The starting design is a 94-residue minibinder whose three helices lie against the strands and loops of its target, a putative secreted protein (Por secretion system target) from Hydrotalea.

Starting design: SEEFELEILQNAYNVANAWGAIGGPPGFNVKDMSDEDKANLLKIFLKLLEDQEKEIKADKEMKKKDKKIQLKEVRKAIKDTKKVIKKLEKKLAQ

Target: MIKLYLTFLFAFSFFAGNANPEKSPFPDVFDQVKVVTVYPNPATSFVNFEFESNQNYKNYTLYIFSFIGKKMNEYAVDGNKITVPLDEYYRGMYVYQLRNQNGMIVQSGRFQVVK

A model of the two together, with the target as the first chain:
Amino acid sequence: MIKLYLTFLFAFSFFAGNANPEKSPFPDVFDQVKVVTVYPNPATSFVNFEFESNQNYKNYTLYIFSFIGKKMNEYAVDGNKITVPLDEYYRGMYVYQLRNQNGMIVQSGRFQVVK
Amino acid sequence: SEEFELEILQNAYNVANAWGAIGGPPGFNVKDMSDEDKANLLKIFLKLLEDQEKEIKADKEMKKKDKKIQLKEVRKAIKDTKKVIKKLEKKLAQ
């Protein structure tokens, strides 16, 4: 009967009453200024790190680590985009870290390889 | 061994920071952490490593050869992390 379907929807609507993306009921641990966008995510054969064009990234360094913290690559930021080939990467989760010229972390995050 | 422990701490910080599980000022050095903070960091890292082990085990699309290599690596990291936690907890109990 259609009544069971409608009853299920009412229970679901209470949960949706506080769905505000910028004000999640599960607050983020930190607010980071986002200066690099990582795509595609998940990635297959390559992943791009695209930097906002309104900022100078001279002497910034991009690090990529495995999920156990082992360094996979490091790149000097040169231009607005770094394309990383994933031929030597395993399927799984990876971590990136962008550091400024003073070695300070500006942004960190993760991406997934699905190959 | 102090190099071994520092390496584990640095790996833990890099991963936990990227997961958003721990912040800290830029220029933060894991070497300068208190023993209590080091133990807490490593427990966060251990949880993340154990979650990754479960995901690798459950992954039906990963090649059998690659799964074997990655399970070996994560299990070693879990073992090494537990060892350093145990040493720090013993030191803190004194």

The binder's first helix meets the strands around target F65, V95 and Q97. Its second and third helices gather around target F67 and I68, and the loop between those helices reaches target R91. All structures and effects described here come from a computer model's assessment of the interface, and none has been measured.

## Round 1: N14D

Binder N14, in the first helix, rests against target F65 and hydrogen-bonds to target Q97. What happens when it becomes aspartate, similar in shape but charged?

The design ranks lower than the start. The binder shifts, D14 only grazes Q97, and binder N17 loses its hydrogen bond to target S108. A neutral amide probably suits this spot because it can donate a hydrogen bond and puts no charge beside the aromatic ring.

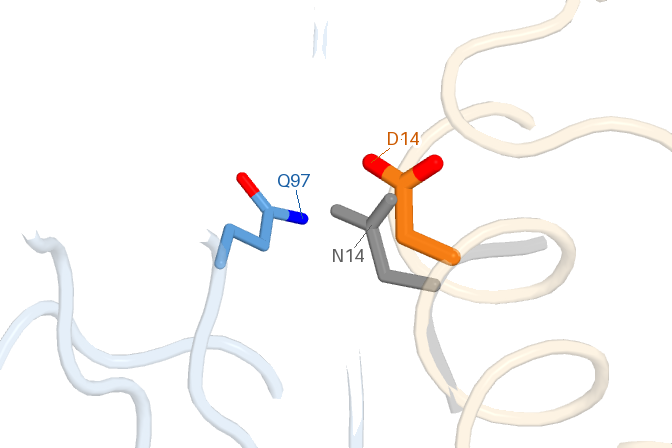
N14D beside target Q97, with the old side chain in gray, the new one in orange and the target in blue. Only one of the repeated predictions is pictured each time, with dashes for its possible hydrogen bonds; a bond that most other predictions lack is treated as absent in the text.

## Round 2: E61D

Binder loop residue E61 lies against target R91 and forms a salt bridge with it. Does shortening it to aspartate matter?

The ranking hardly moves. D61 keeps the salt bridge in an adjusted pose, so glutamate's extra reach seems unnecessary.

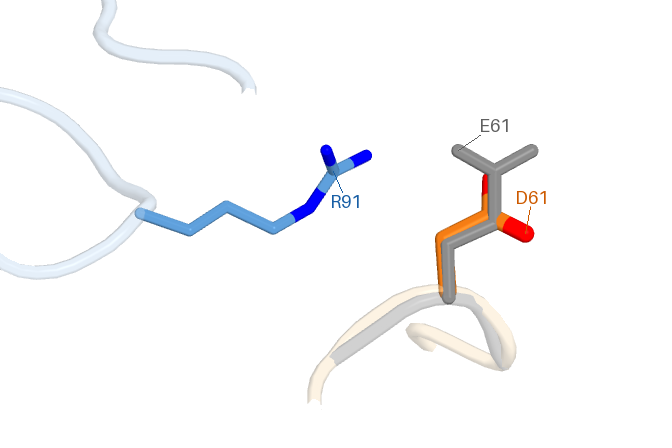
E61D with target R91.

## Round 3: A18N

In the first helix, binder A18 sits against target V95 and G109. How does the larger, polar asparagine fare there?

It makes a far poorer predicted binder. The model cannot place this variant reliably, so there are no new contacts to interpret. Plausibly, the helix lies too close to the strands to admit an amide.

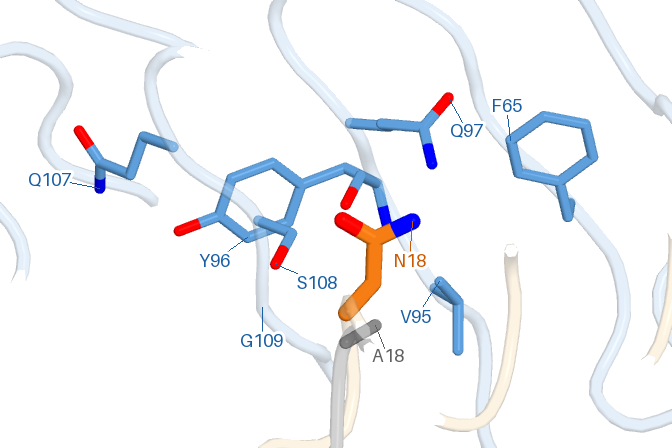
A18N among target residues including V95, Q97 and G109.

## Round 4: E61K

Lysine reverses the charge of binder E61, a salt-bridge partner of target R91. What does that do to the ranking?

It stays about level with the start. K61 still touches R91, although the salt bridge is gone and the shifted binder loses the contact between its A18 and target G109. This charge pair appears to contribute little.

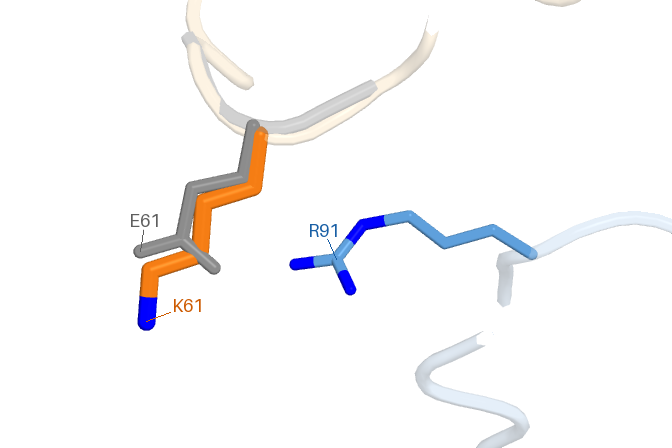
E61K with target R91.

## Round 5: L49E

Binder L49, in the second helix, leans on target I68. What follows when glutamate takes its place?

This change is expected to hurt badly. E49 meets target F67 instead, and as the binder moves, its N14 parts from target F65. The likely cost is placing a charge, which prefers water, against a hydrophobic loop.

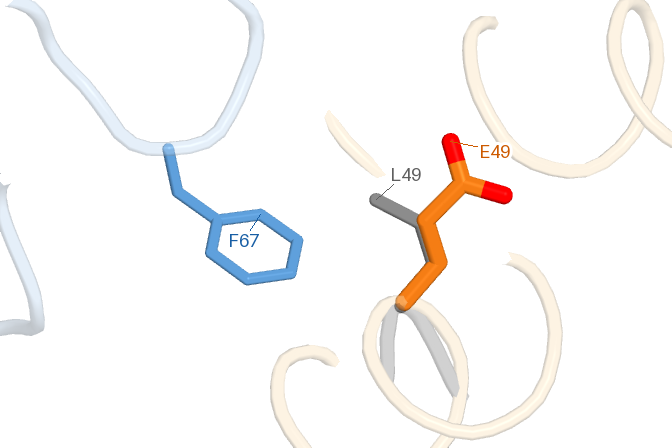
L49E with target F67.

## Round 6: E61L

Leucine leaves binder position 61 with no charge to offer target R91, the partner of the original glutamate. How does it compare?

The predicted binding is much the same. The pose shifts, and L61 rests on R91 without a salt bridge. With acidic, basic and hydrophobic side chains all tolerated, the position looks permissive, and the start remains the running best.

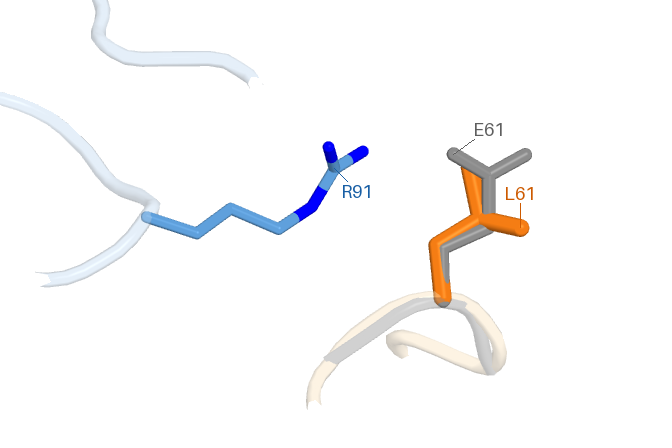
E61L with target R91.

## Round 7: W19I

Binder W19, in the first helix, spreads across target M93, V95 and R110. What comes of exchanging its broad rings for isoleucine?

The design ranks higher, and W19I is carried forward in the running best. Of those partners, I19 keeps only R110 in the new pose. The contacts alone do not explain the gain, though a smaller side chain may let the helix settle more comfortably.

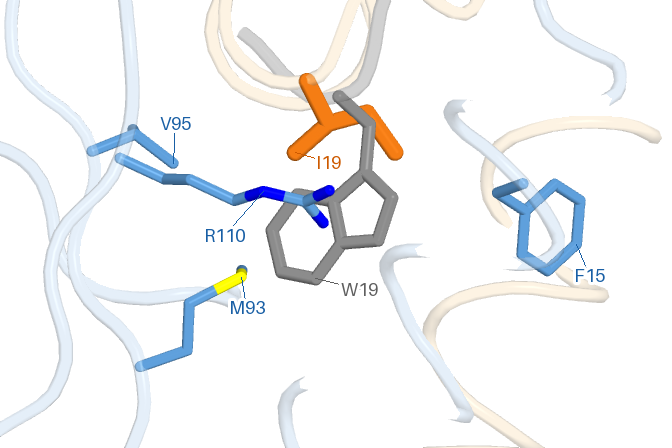
W19I with target F15, M93, V95 and R110.

## Round 8: G23S

In the running best, binder loop residue G23 makes a backbone-to-backbone hydrogen bond with target P27. Does serine's small side chain make a difference?

No appreciable effect is predicted, and glycine stays. The pose shifts and S23 has no consistent partner, which suggests that the hydrogen bond is dispensable.

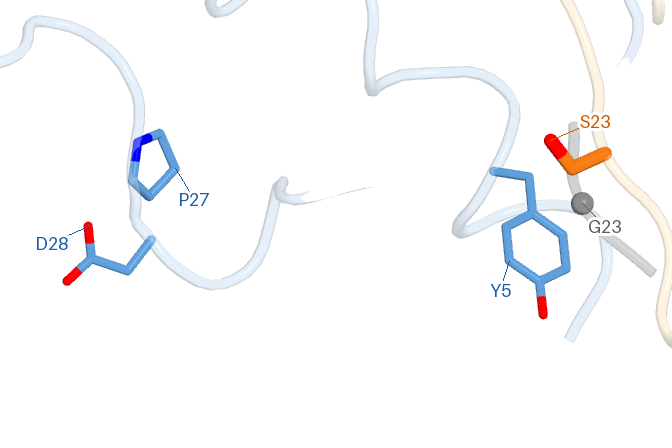
G23S near target Y5, P27 and D28.

## Round 9: I19D

Binder I19 lies against the positively charged target R110. How does a negatively charged aspartate do in its place?

It ranks lower than the running best. D19 does form a salt bridge with R110, but the binder moves and its V15 loses touch with target F67. The charge pair probably fails to repay the loss of nonpolar surface, and aspartate is also a poor helix former.

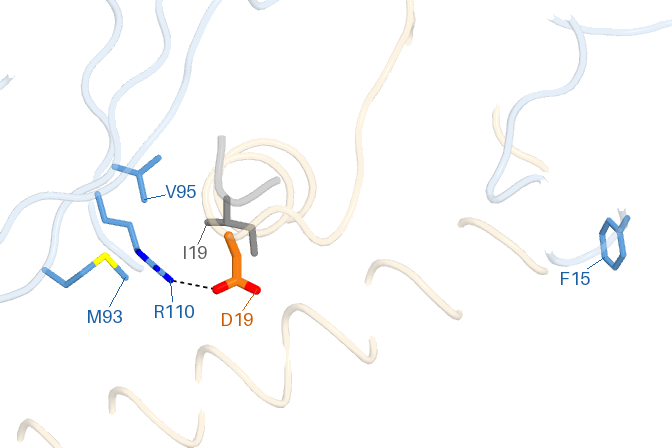
I19D with target F15, M93, V95 and R110.

## Round 10: G27N

Binder loop residue G27 just brushes target M104. What happens when it becomes asparagine?

The change is expected to help, and it joins W19I in the running best. N27 settles against M104 while the overall pose holds. The benefit may come from adding contact without disturbing the rest, and perhaps from making the loop less flexible.

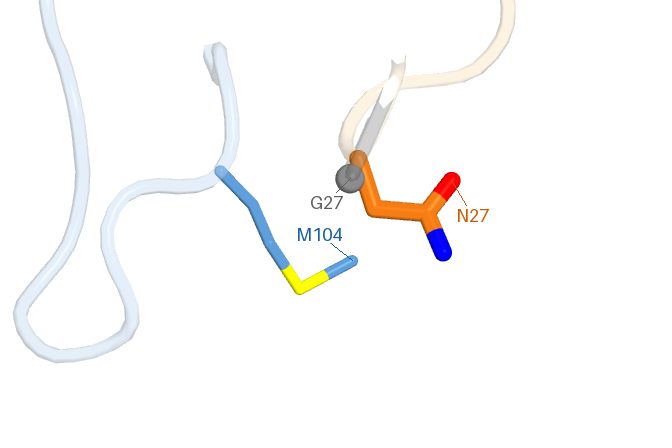
G27N with target M104.

## Round 11: D51E

Binder D51, in the second helix, has no lasting contact with the target. Does lengthening it to glutamate alter anything?

The two designs rank about equally, so aspartate stays. E51 finds no steady partner either, as might be expected when the charge is preserved and the reach grows only a little.

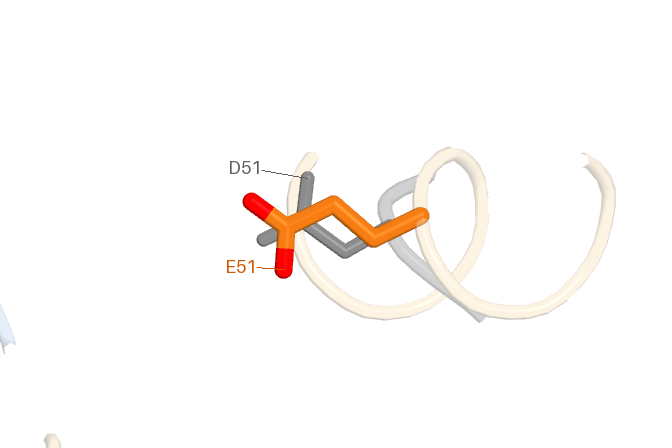
D51E, with no target residue near enough to draw.

## Round 12: N11Q

In the first helix, binder N11 nestles against target G69. What is the effect of glutamine, the same amide on a longer stalk?

The variant ranks far lower. Q11 still touches G69, but the pose changes: binder N14 loses target F65 and Q97, and binder N17 loses its bond to target S108. Since glycine offers little besides backbone to rest on, the extra length may push the helix out of position.

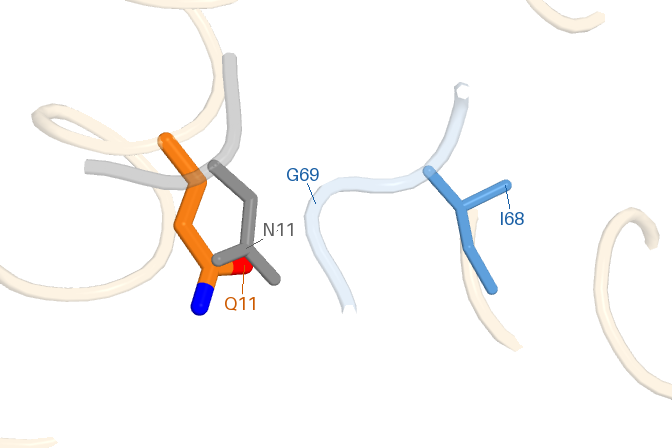
N11Q with target I68 and G69.

## Round 13: I44M

Binder I44, in the second helix, makes only glancing contact with target F26. How does the longer, unbranched methionine compare?

It gives a much poorer predicted binder. M44 reaches target F8, while the shifted binder loses the hydrogen bonds from its N14 and N17 to target Q97 and S108. The new contact seems to come at the expense of the first helix's seating.

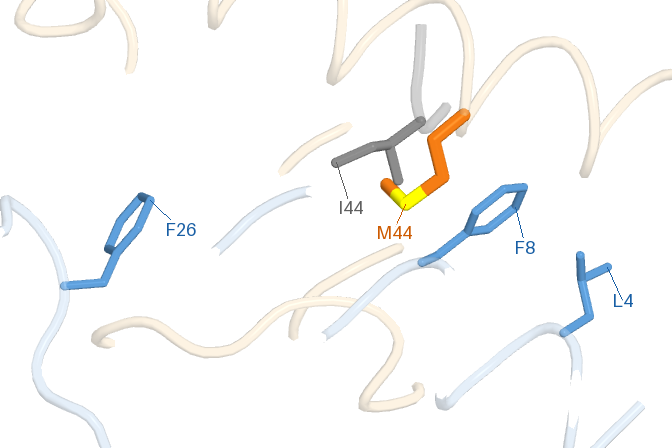
I44M with target L4, F8 and F26.

## Round 14: G23F

Binder G23 now lightly skims target F26, P27 and V29. What does a bulky phenylalanine do in this loop?

The ranking is essentially unchanged, and the change is not kept. F23 lies against target Y5 in a shifted pose. Together with the serine result, this suggests a position with spare room and little influence.

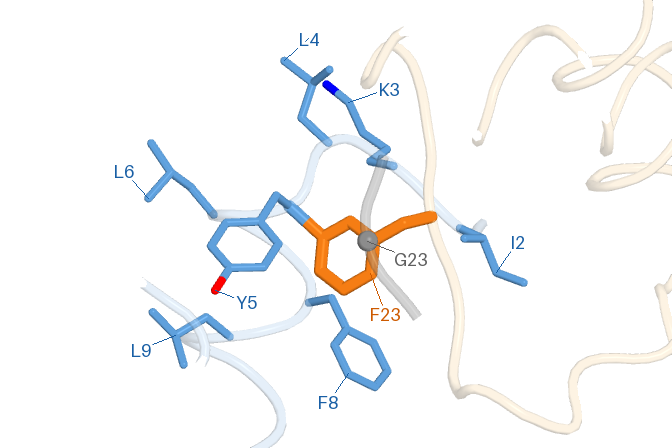
G23F near target Y5 and its neighbors, including L4, L6 and F8.

## Round 15: I22V

Binder loop residue I22 presses against target F26. Does trimming it by a carbon, to valine, matter?

It is expected neither to help nor to hurt, and isoleucine stays. The pose adjusts and V22 only grazes F26, so close packing from this position appears optional.

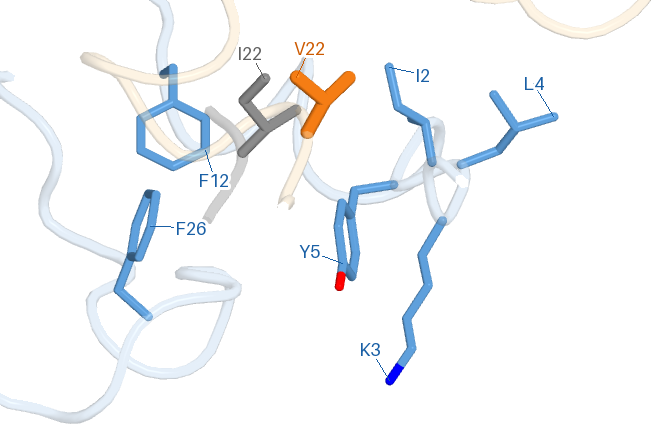
I22V among target residues including Y5, F12 and F26.

## Round 16: V15L

From the first helix, binder V15 touches target F67. What comes of leucine, a somewhat larger hydrophobic residue?

The design ranks far below the running best. L15 makes only faint contact with target S66, F67, G69 and V95. Binder N14 and N17 trade their hydrogen bonds to target Q97 and S108 for bonds to the target's G69 backbone and R99. Leucine's shape probably displaces the helix, and the replacement bonds do not appear to compensate.

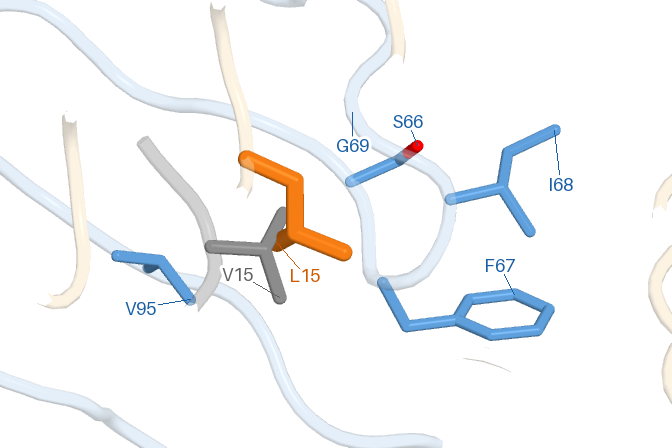
V15L with target S66, F67, I68, G69 and V95.

## Round 17: D59W

Binder loop residue D59 contacts target R91 and forms a salt bridge with it. How does tryptophan fare beside that arginine?

The change is expected to hurt severely. W59 still touches R91, but the salt bridge is lost, and in the altered pose binder N14 leaves target F65 and Q97. Lost charge, added bulk or both could be responsible, and this variant cannot separate them.

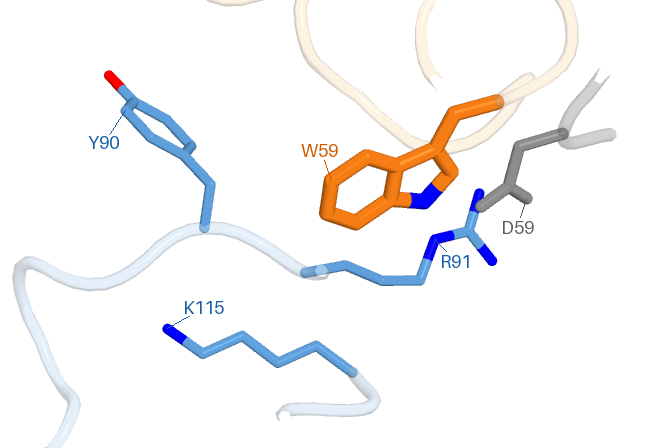
D59W with target Y90, R91 and K115.

## Round 18: A18S

Binder A18 still fits against target V95 and G109. What happens when serine adds a hydroxyl?

The result is a far poorer predicted binder. S18 keeps V95 and gains a hydrogen bond to target Q97, but loses G109. As the pose shifts, binder I19 leaves target M93, and binder P26 loses its backbone hydrogen bond to target I105. Serine and asparagine both point toward a tight, nonpolar site.

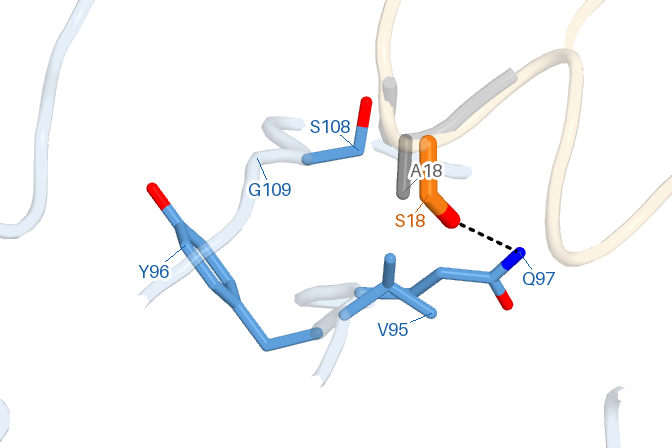
A18S among target residues including V95, Q97 and G109.

## What the predictions favor

The best design overall carries W19I and G27N. It ranks higher than the start, and its interface is predicted with confidence.

Final design: SEEFELEILQNAYNVANAIGAIGGPPNFNVKDMSDEDKANLLKIFLKLLEDQEKEIKADKEMKKKDKKIQLKEVRKAIKDTKKVIKKLEKKLAQ

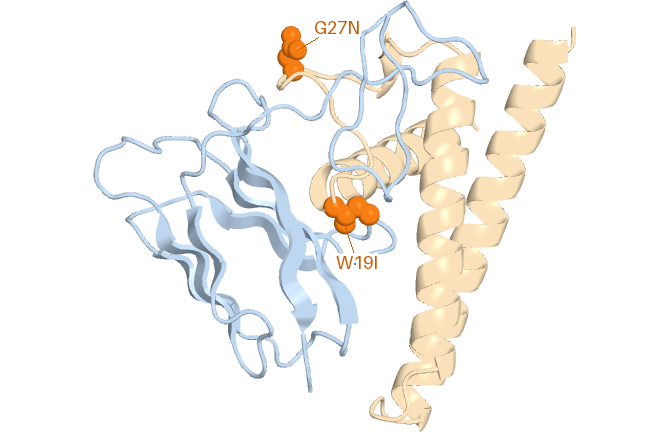
The final complex, with the target in pale blue, the binder in pale orange and the side chains from W19I and G27N as orange spheres.

Against the target's strands and neighboring loop, the predictions favor a closely fitted first helix. They prefer short, neutral amides at binder 11 and 14, valine at 15 and alanine at 18. At 19, a medium-sized hydrophobic side chain outranks both a large aromatic and an acid. The hydrogen bonds from binder N14 and N17 to target Q97 and S108 look worth preserving, since they often vanish in lower-ranked variants, although N17 itself is never changed.

Target F67 and I68 appear to want hydrophobic cover, supplied by binder L49 and the untested F45, I56, V74 and A77. Beside target R91, aspartate is strongly favored over tryptophan at binder 59, while 61 accepts varied chemistry. Beside target M104, asparagine is favored over glycine at binder 27. Binder positions 22, 23 and 51 tolerate the changes tried.

The predictions argue against acidic side chains at binder 14, 19 and 49, polar ones at 18, and extra length at 11, 15 and 44. Against this target, they favor keeping the first helix seated over gaining a hydrogen bond, salt bridge or hydrophobic contact that dislodges it.